The starting design was a helical minibinder of 94 residues, set against a rhodanese from Aerococcus.

Target: MNQVTIEEFYDIVKADGSVNILDVRPRELYEEGHVPGAVHFPLSEIEDHLDDLDKDQVYYVICHDGKGSKKGTEILDKNGFNAINVEKGVPDYPGELEK

Starting design: DEKEILREIGSALDLADIYYGPDLDEQHEKIRNLKKNIDVKELKELVKDFKELSKNAKKAKKEGRAPNMPDSALERLKQAIIDLEELVKFVKNQ

Predicted starting complex, target first:
């Protein structure tokens, strides 16, 4: 499984504002604040929305504490997508969040 | 529709997983299977699972084992039970 620390992820987002970020948390947590540019892609719905993803793109997967994003990354990997797990989660993200 | 209800039920389960933290993999699998092929027996099993989850989550919050769980998470579980029971009735009438 490909993964990065939350700190490495922050550096990547700062350097390239066009990275693909999937936030797999429930809607309530996503709406309270998420990493800028993150797309809401709830863990329980990933397999319903695979057609929305591009196999040529790389997707960073983030959640609340790293458990859900690890599962989400595994699902995407098994379906042939390029996914990178972000260790820890949104509460540990050092940058400003958007709503 | 059936898929929308199952999506909301999955969302309630995701929320419970964050705050309460039981092993819910079996319940997630049941929801995924139902999205592919609706089945009254499996829906009824989910009703039982969610009733037990709701009872245990409420008890855990009261006893301080899930102190950060908001009342809204408990309400989502209660609503999920109502929605599942209505879905059972709908599918049985087809």

On the binder's first helix, Leu15 and Ile18 rested against target Pro26, with Ile18 also reaching His64, while Asp14 hydrogen-bonded to target Ser44. Binder Arg7, Asp25, Arg32, Lys35 and Arg76 formed salt bridges with target Glu45, Lys71, Glu47, Asp48 and Glu28, respectively. All structures and outcomes here were computed, and none was measured in an experiment. Each mutant was compared with the reference, the best design up to that point.

## Mutant 1: Y19V+R32N

This pair of swaps underperformed in silico and was dropped. Binder Tyr19 had grazed target Leu29, and Arg32 had paired with target Glu47. The mutant gave no reliable pose, so neither swap could be blamed individually.

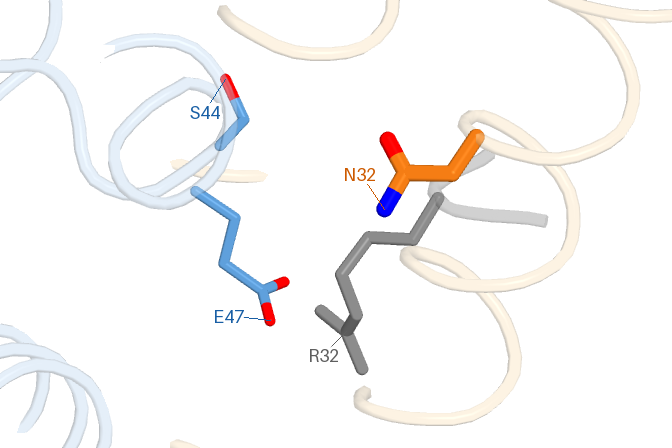
R32N near target Ser44 and Glu47, with the old side chain gray, the new one orange and target residues blue. In every panel, a dashed line is a polar contact in that particular model; the text follows the consensus of the predictions, so the two can differ.

## Mutant 2: I18V+D25W

The calculation favored I18V+D25W, which became the reference. In the first helix, the smaller Val18 kept isoleucine's contacts with target Pro26 and His64 and added Leu29. In the second, Trp25 traded a salt bridge with target Lys71 for packing against Lys71 and Ile75. Binder Gly21 also gained a backbone hydrogen bond to target Lys67. Either swap could have been responsible.

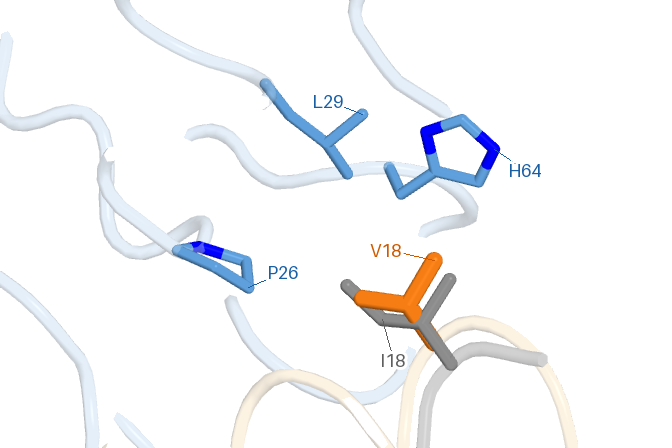
I18V with target Pro26, Leu29 and His64.

## Mutant 3: K35R

K35R was predicted to weaken binding and was discarded. Like lysine, arginine at this second-helix position bonded to the backbone of target Ser44 and paired with Asp48. Elsewhere, binder Arg7 gained a salt bridge with target Glu45, but Gly21 lost its bond to Lys67. The bulkier side chain may have shifted the binder slightly.

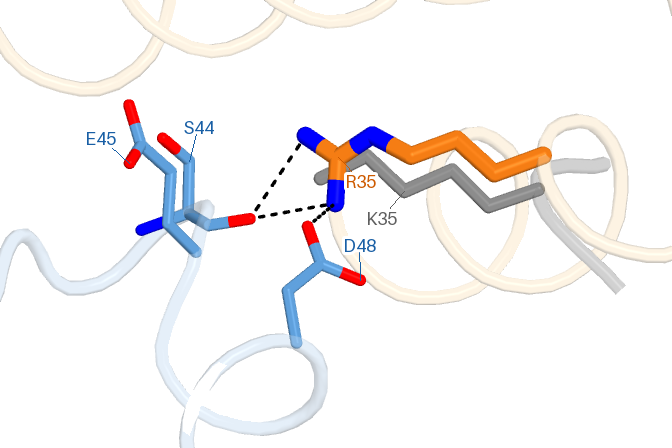
K35R with target Ser44, Glu45 and Asp48.

## Mutant 4: D14S+V18M

The modelled interface deteriorated sharply with D14S+V18M, so the reference stood. Binder Asp14 had bonded to the side chain and backbone of target Ser44, and Val18 had nestled among Pro26, Leu29 and His64. No trustworthy pose remained. Serine may have been too short, methionine too long, or both.

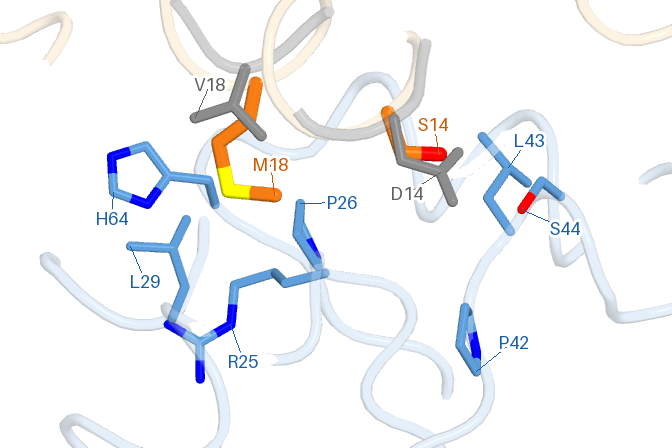
D14S+V18M near target Pro26, Leu29, Ser44 and His64.

## Mutant 5: D14Y

On its own, D14Y was strongly disfavored by the calculation and was rejected. Again the binder could not be placed with confidence. Aspartate's compact carboxylate had accepted hydrogen bonds from target Ser44, an arrangement that a large aromatic ring probably could not reproduce.

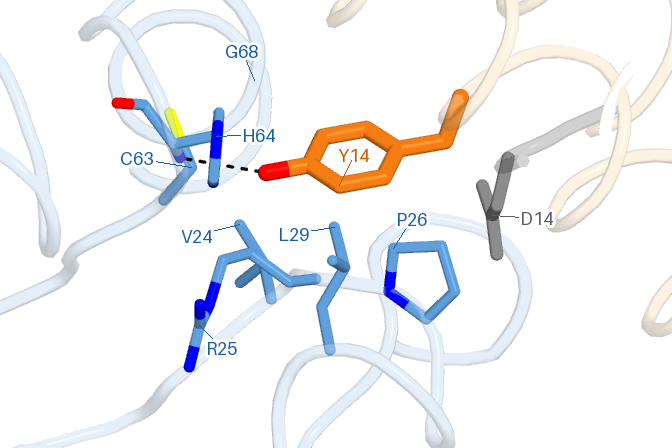
D14Y near target Arg25, Pro26, Leu29 and His64.

## Mutant 6: H28Y

H28Y outperformed the reference in silico and replaced it. Histidine, on the binder's second helix, had only brushed target Leu43 and Ser44, whereas tyrosine packed against both, suggesting that the longer side chain filled a gap. Binder Leu15 also gained contact with target Glu28, and Asp17 a salt bridge with target Lys71.

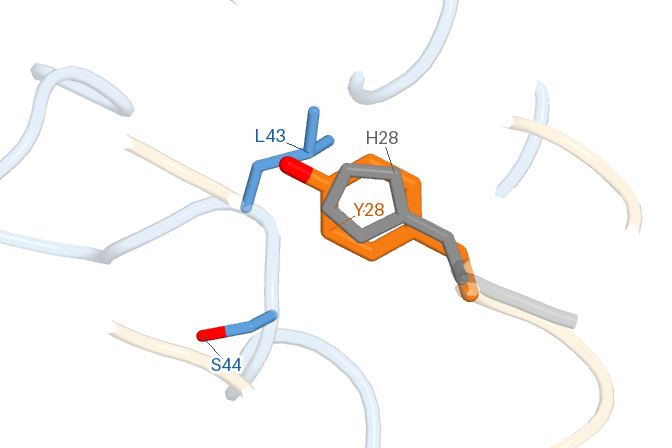
H28Y with target Leu43 and Ser44.

## Mutant 7: D14E

Predicted binding weakened with D14E, and the aspartate stayed. Glutamate preserved the hydrogen bonds to target Ser44 and the packing on Pro26 and Ser44. However, the backbones of binder Gly10 and Gly21 lost their bonds to target Ser44 and Lys67. The extra methylene perhaps held the helix farther out, which would mean that length mattered here even with the charge retained.

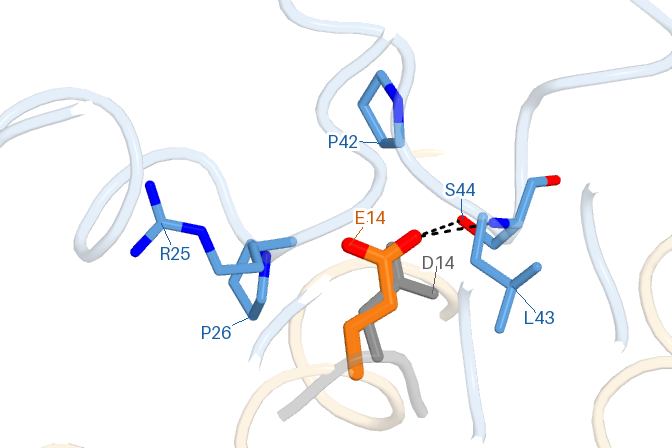
D14E with target Pro26, Leu43 and Ser44.

## Mutant 8: R32N

Made alone, R32N improved the modelled interface and was kept. Binder Arg32 had packed and paired with target Glu47, while asparagine merely skimmed Glu47 and Ser44. These contacts did not explain the gain, although exposed salt bridges often contribute little. The result cast suspicion on Y19V in mutant 1, with the caveat that the background had since changed.

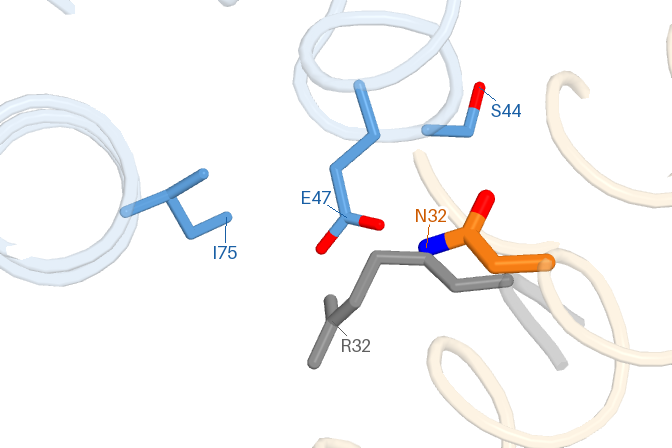
R32N with target Ser44, Glu47 and Ile75.

## Mutant 9: L15K

L15K made no appreciable difference to the prediction and was not adopted. Lysine still lay against target Pro26, as leucine had, and added a salt bridge with target Glu28. Binder Arg76 lost its own bridge to that glutamate, however, and Asp14 stopped packing on Pro26. One charge pair seemed simply to have replaced another.

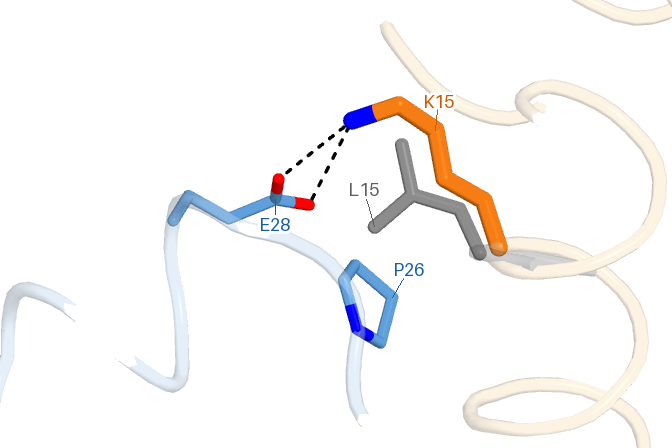
L15K with target Pro26 and Glu28.

## Mutant 10: E26G

The calculation was indifferent to E26G, leaving the reference in place. Neither glutamate nor glycine at this second-helix position made lasting contact with the target. Glycine tends to destabilize helices, but no such cost was apparent.

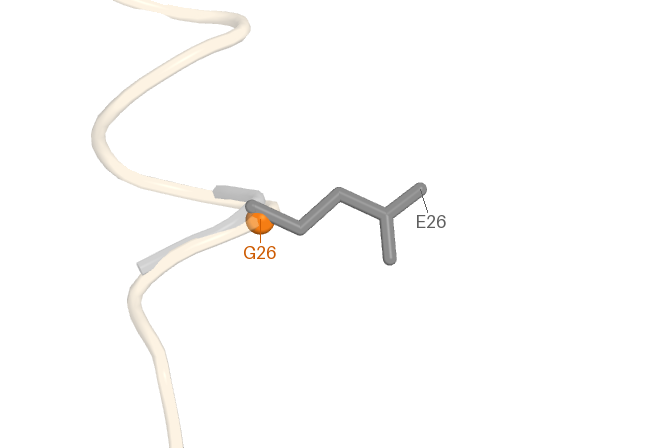
E26G, with no target residue close enough to be drawn.

## Mutant 11: S11E

With S11E, predicted binding stayed about level, and serine was retained. Ser11, on the binder's first helix, had been in faint contact with target Ser44. Glutamate instead sat near the like charge of target Glu45, where any repulsion was apparently mild.

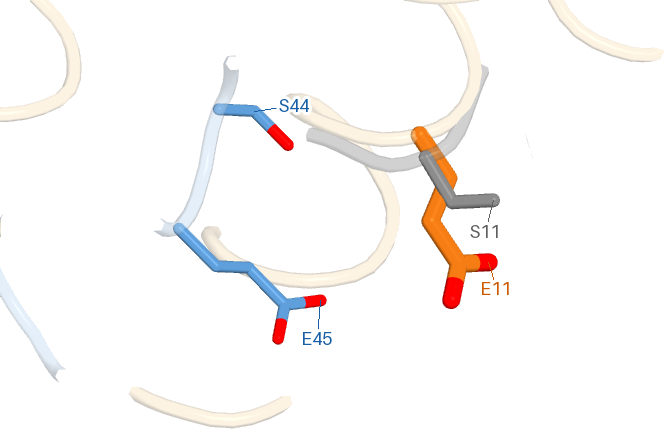
S11E with target Ser44 and Glu45.

## Mutant 12: P22E+I31L

Together, P22E+I31L were predicted to strengthen binding, and both were carried forward. In the binder's loop, Glu22 gave up proline's slight contact with target Lys71. In the second helix, Leu31 just reached target Ser44, which isoleucine had not. Such marginal contacts offered no clear explanation.

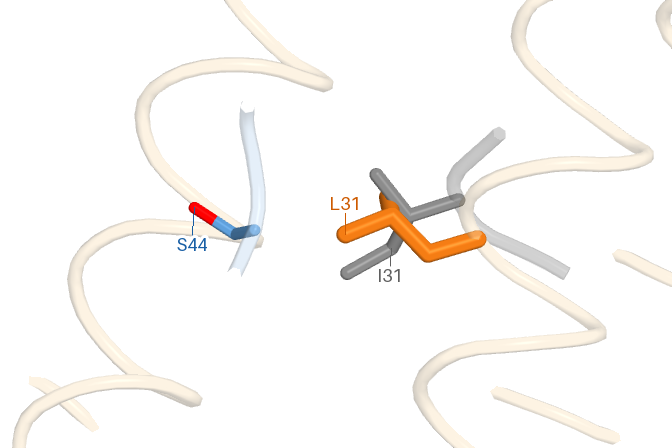
I31L with target Ser44.

## Mutant 13: W25K

W25K performed about as well as the reference in silico and was set aside. Binder Trp25 had lain across target Lys71, Glu74 and Ile75, while lysine made no persistent contact. That packing therefore seemed dispensable, hinting that I18V had mattered more in mutant 2.

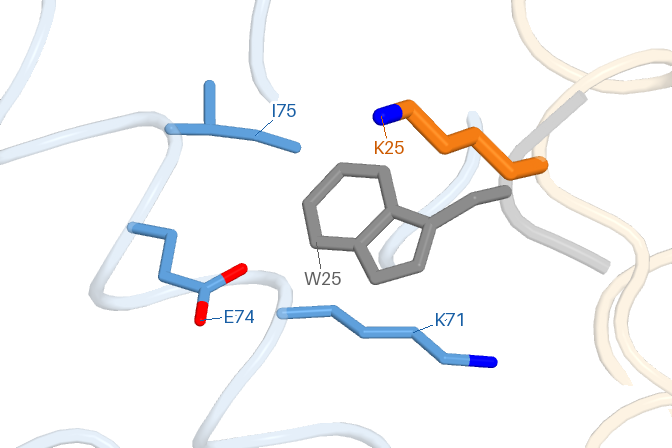
W25K with target Lys71, Glu74 and Ile75.

## Mutant 14: G21P

The modelled interface improved with G21P, giving a new reference. Glycine had lightly touched target Lys67, and proline had no stable contact of its own, but the backbones of binder Asp17 and Tyr20 now hydrogen-bonded to Lys67. Proline restricts backbone motion and may have held the loop in a shape suited to that lysine.

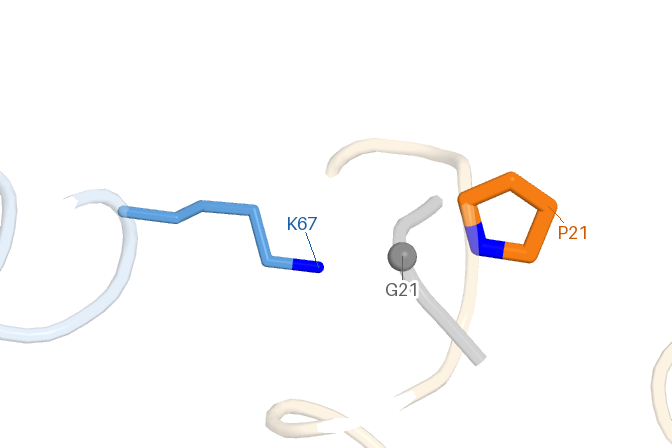
G21P with target Lys67.

## Mutant 15: E86N

E86N left the prediction essentially unchanged and was not retained. On the binder's fourth helix, neither side chain engaged the target, which probably explained why removing the charge mattered so little.

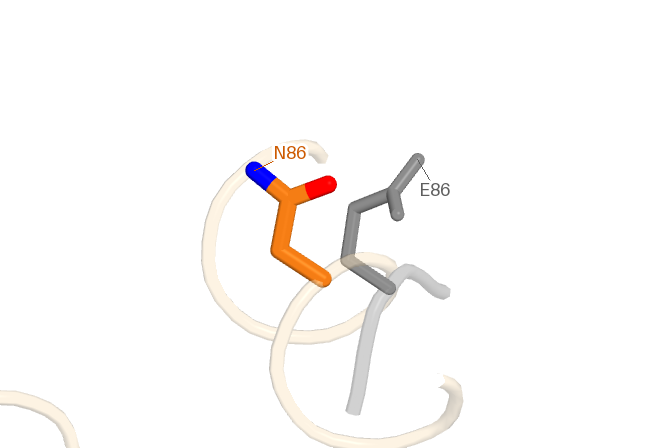
E86N, with no target residue near enough to be shown.

## Mutant 16: I5T+D17Y+W25D

This triple mutant was favored by the calculation and became the reference. Binder Tyr17 kept the backbone bond to target Lys67 and exchanged aspartate's salt bridge with Lys71 for packing on Leu43 and Lys67. The restored Asp25 paired with Lys71 in place of tryptophan's packing, and binder Tyr28 now leaned on that lysine too. Binder Asp23 and Lys36 lost their bridges to target Lys71 and Glu47, while position 5 stayed clear of the interface. Added aromatic packing was a plausible cause, but no swap was isolated.

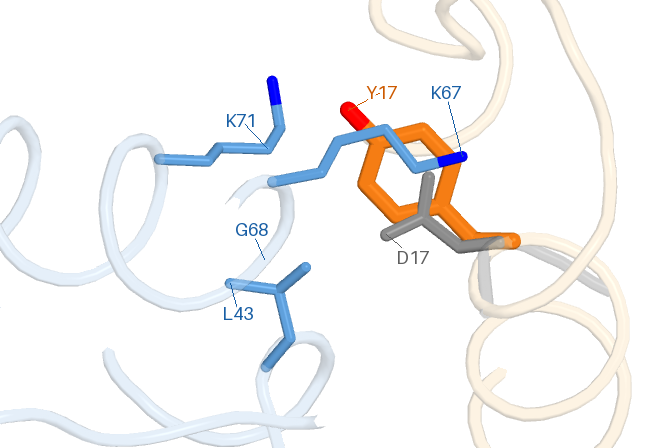
D17Y with target Leu43, Lys67, Gly68 and Lys71.

## Mutant 17: L31I

Reverting with L31I had little effect on predicted binding, so leucine remained. Isoleucine lost the glancing contact with target Ser44, while binder Lys36 regained its salt bridge with target Glu47. This suggested that P22E had contributed more to mutant 12, although the background now differed.

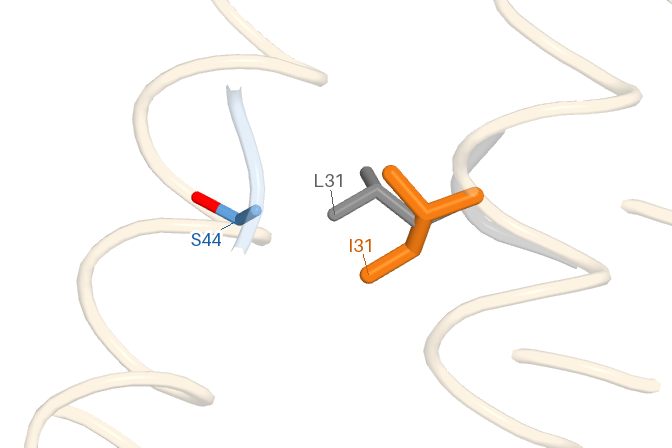
L31I with target Ser44.

## The resulting design

Mutant 16 was the best overall, far outperforming the starting design in silico, with a confidently modelled interface. It carried I5T+D17Y+I18V+G21P+P22E+H28Y+I31L+R32N, and position 25 had returned to aspartate.

Final design: DEKETLREIGSALDLAYVYYPEDLDEQYEKLNNLKKNIDVKELKELVKDFKELSKNAKKAKKEGRAPNMPDSALERLKQAIIDLEELVKFVKNQ

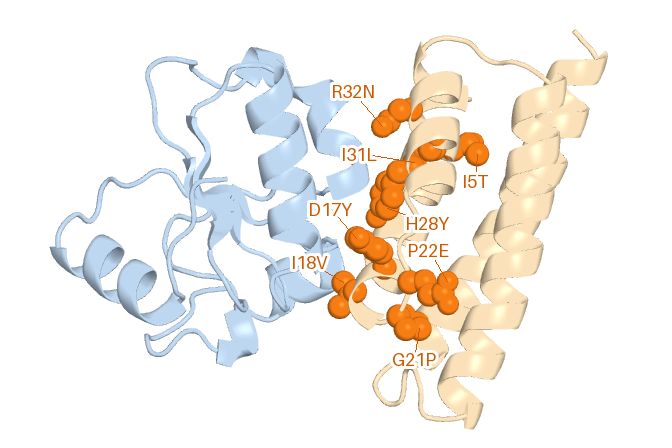
The final complex, with the target pale blue, the binder pale orange and side chains that differ from the start as orange spheres.

## What this target wanted

The predictions favored a close fit around target Ser44. Binder Asp14 bonded to it, supported by the Gly10 backbone and by Lys35, which also paired with target Asp48. Glutamate or tyrosine at 14 and arginine at 35 were disfavored, making the original side chains the ones to keep.

The preferred design covered the target's nonpolar surface with Leu15 on Pro26, a compact Val18 among Pro26, Leu29 and His64, and tyrosines at 17 and 28 on Leu43 and the neighboring lysines. Of these swaps, only H28Y was favored in isolation. Proline at binder position 21 was also favored, apparently helping the nearby backbone bond to target Lys67. Serine at 14 with methionine at 18, and valine at 19 with asparagine at 32, were combinations to avoid.

Peripheral charge pairs appeared more negotiable. Binder Asp25 paired with target Lys71 and Arg76 with target Glu28, but a new bridge from position 15 brought no gain, and asparagine was preferred to a bridging arginine at 32. Overall, the predictions favored well-fitted packing and backbone hydrogen bonds over additional salt bridges.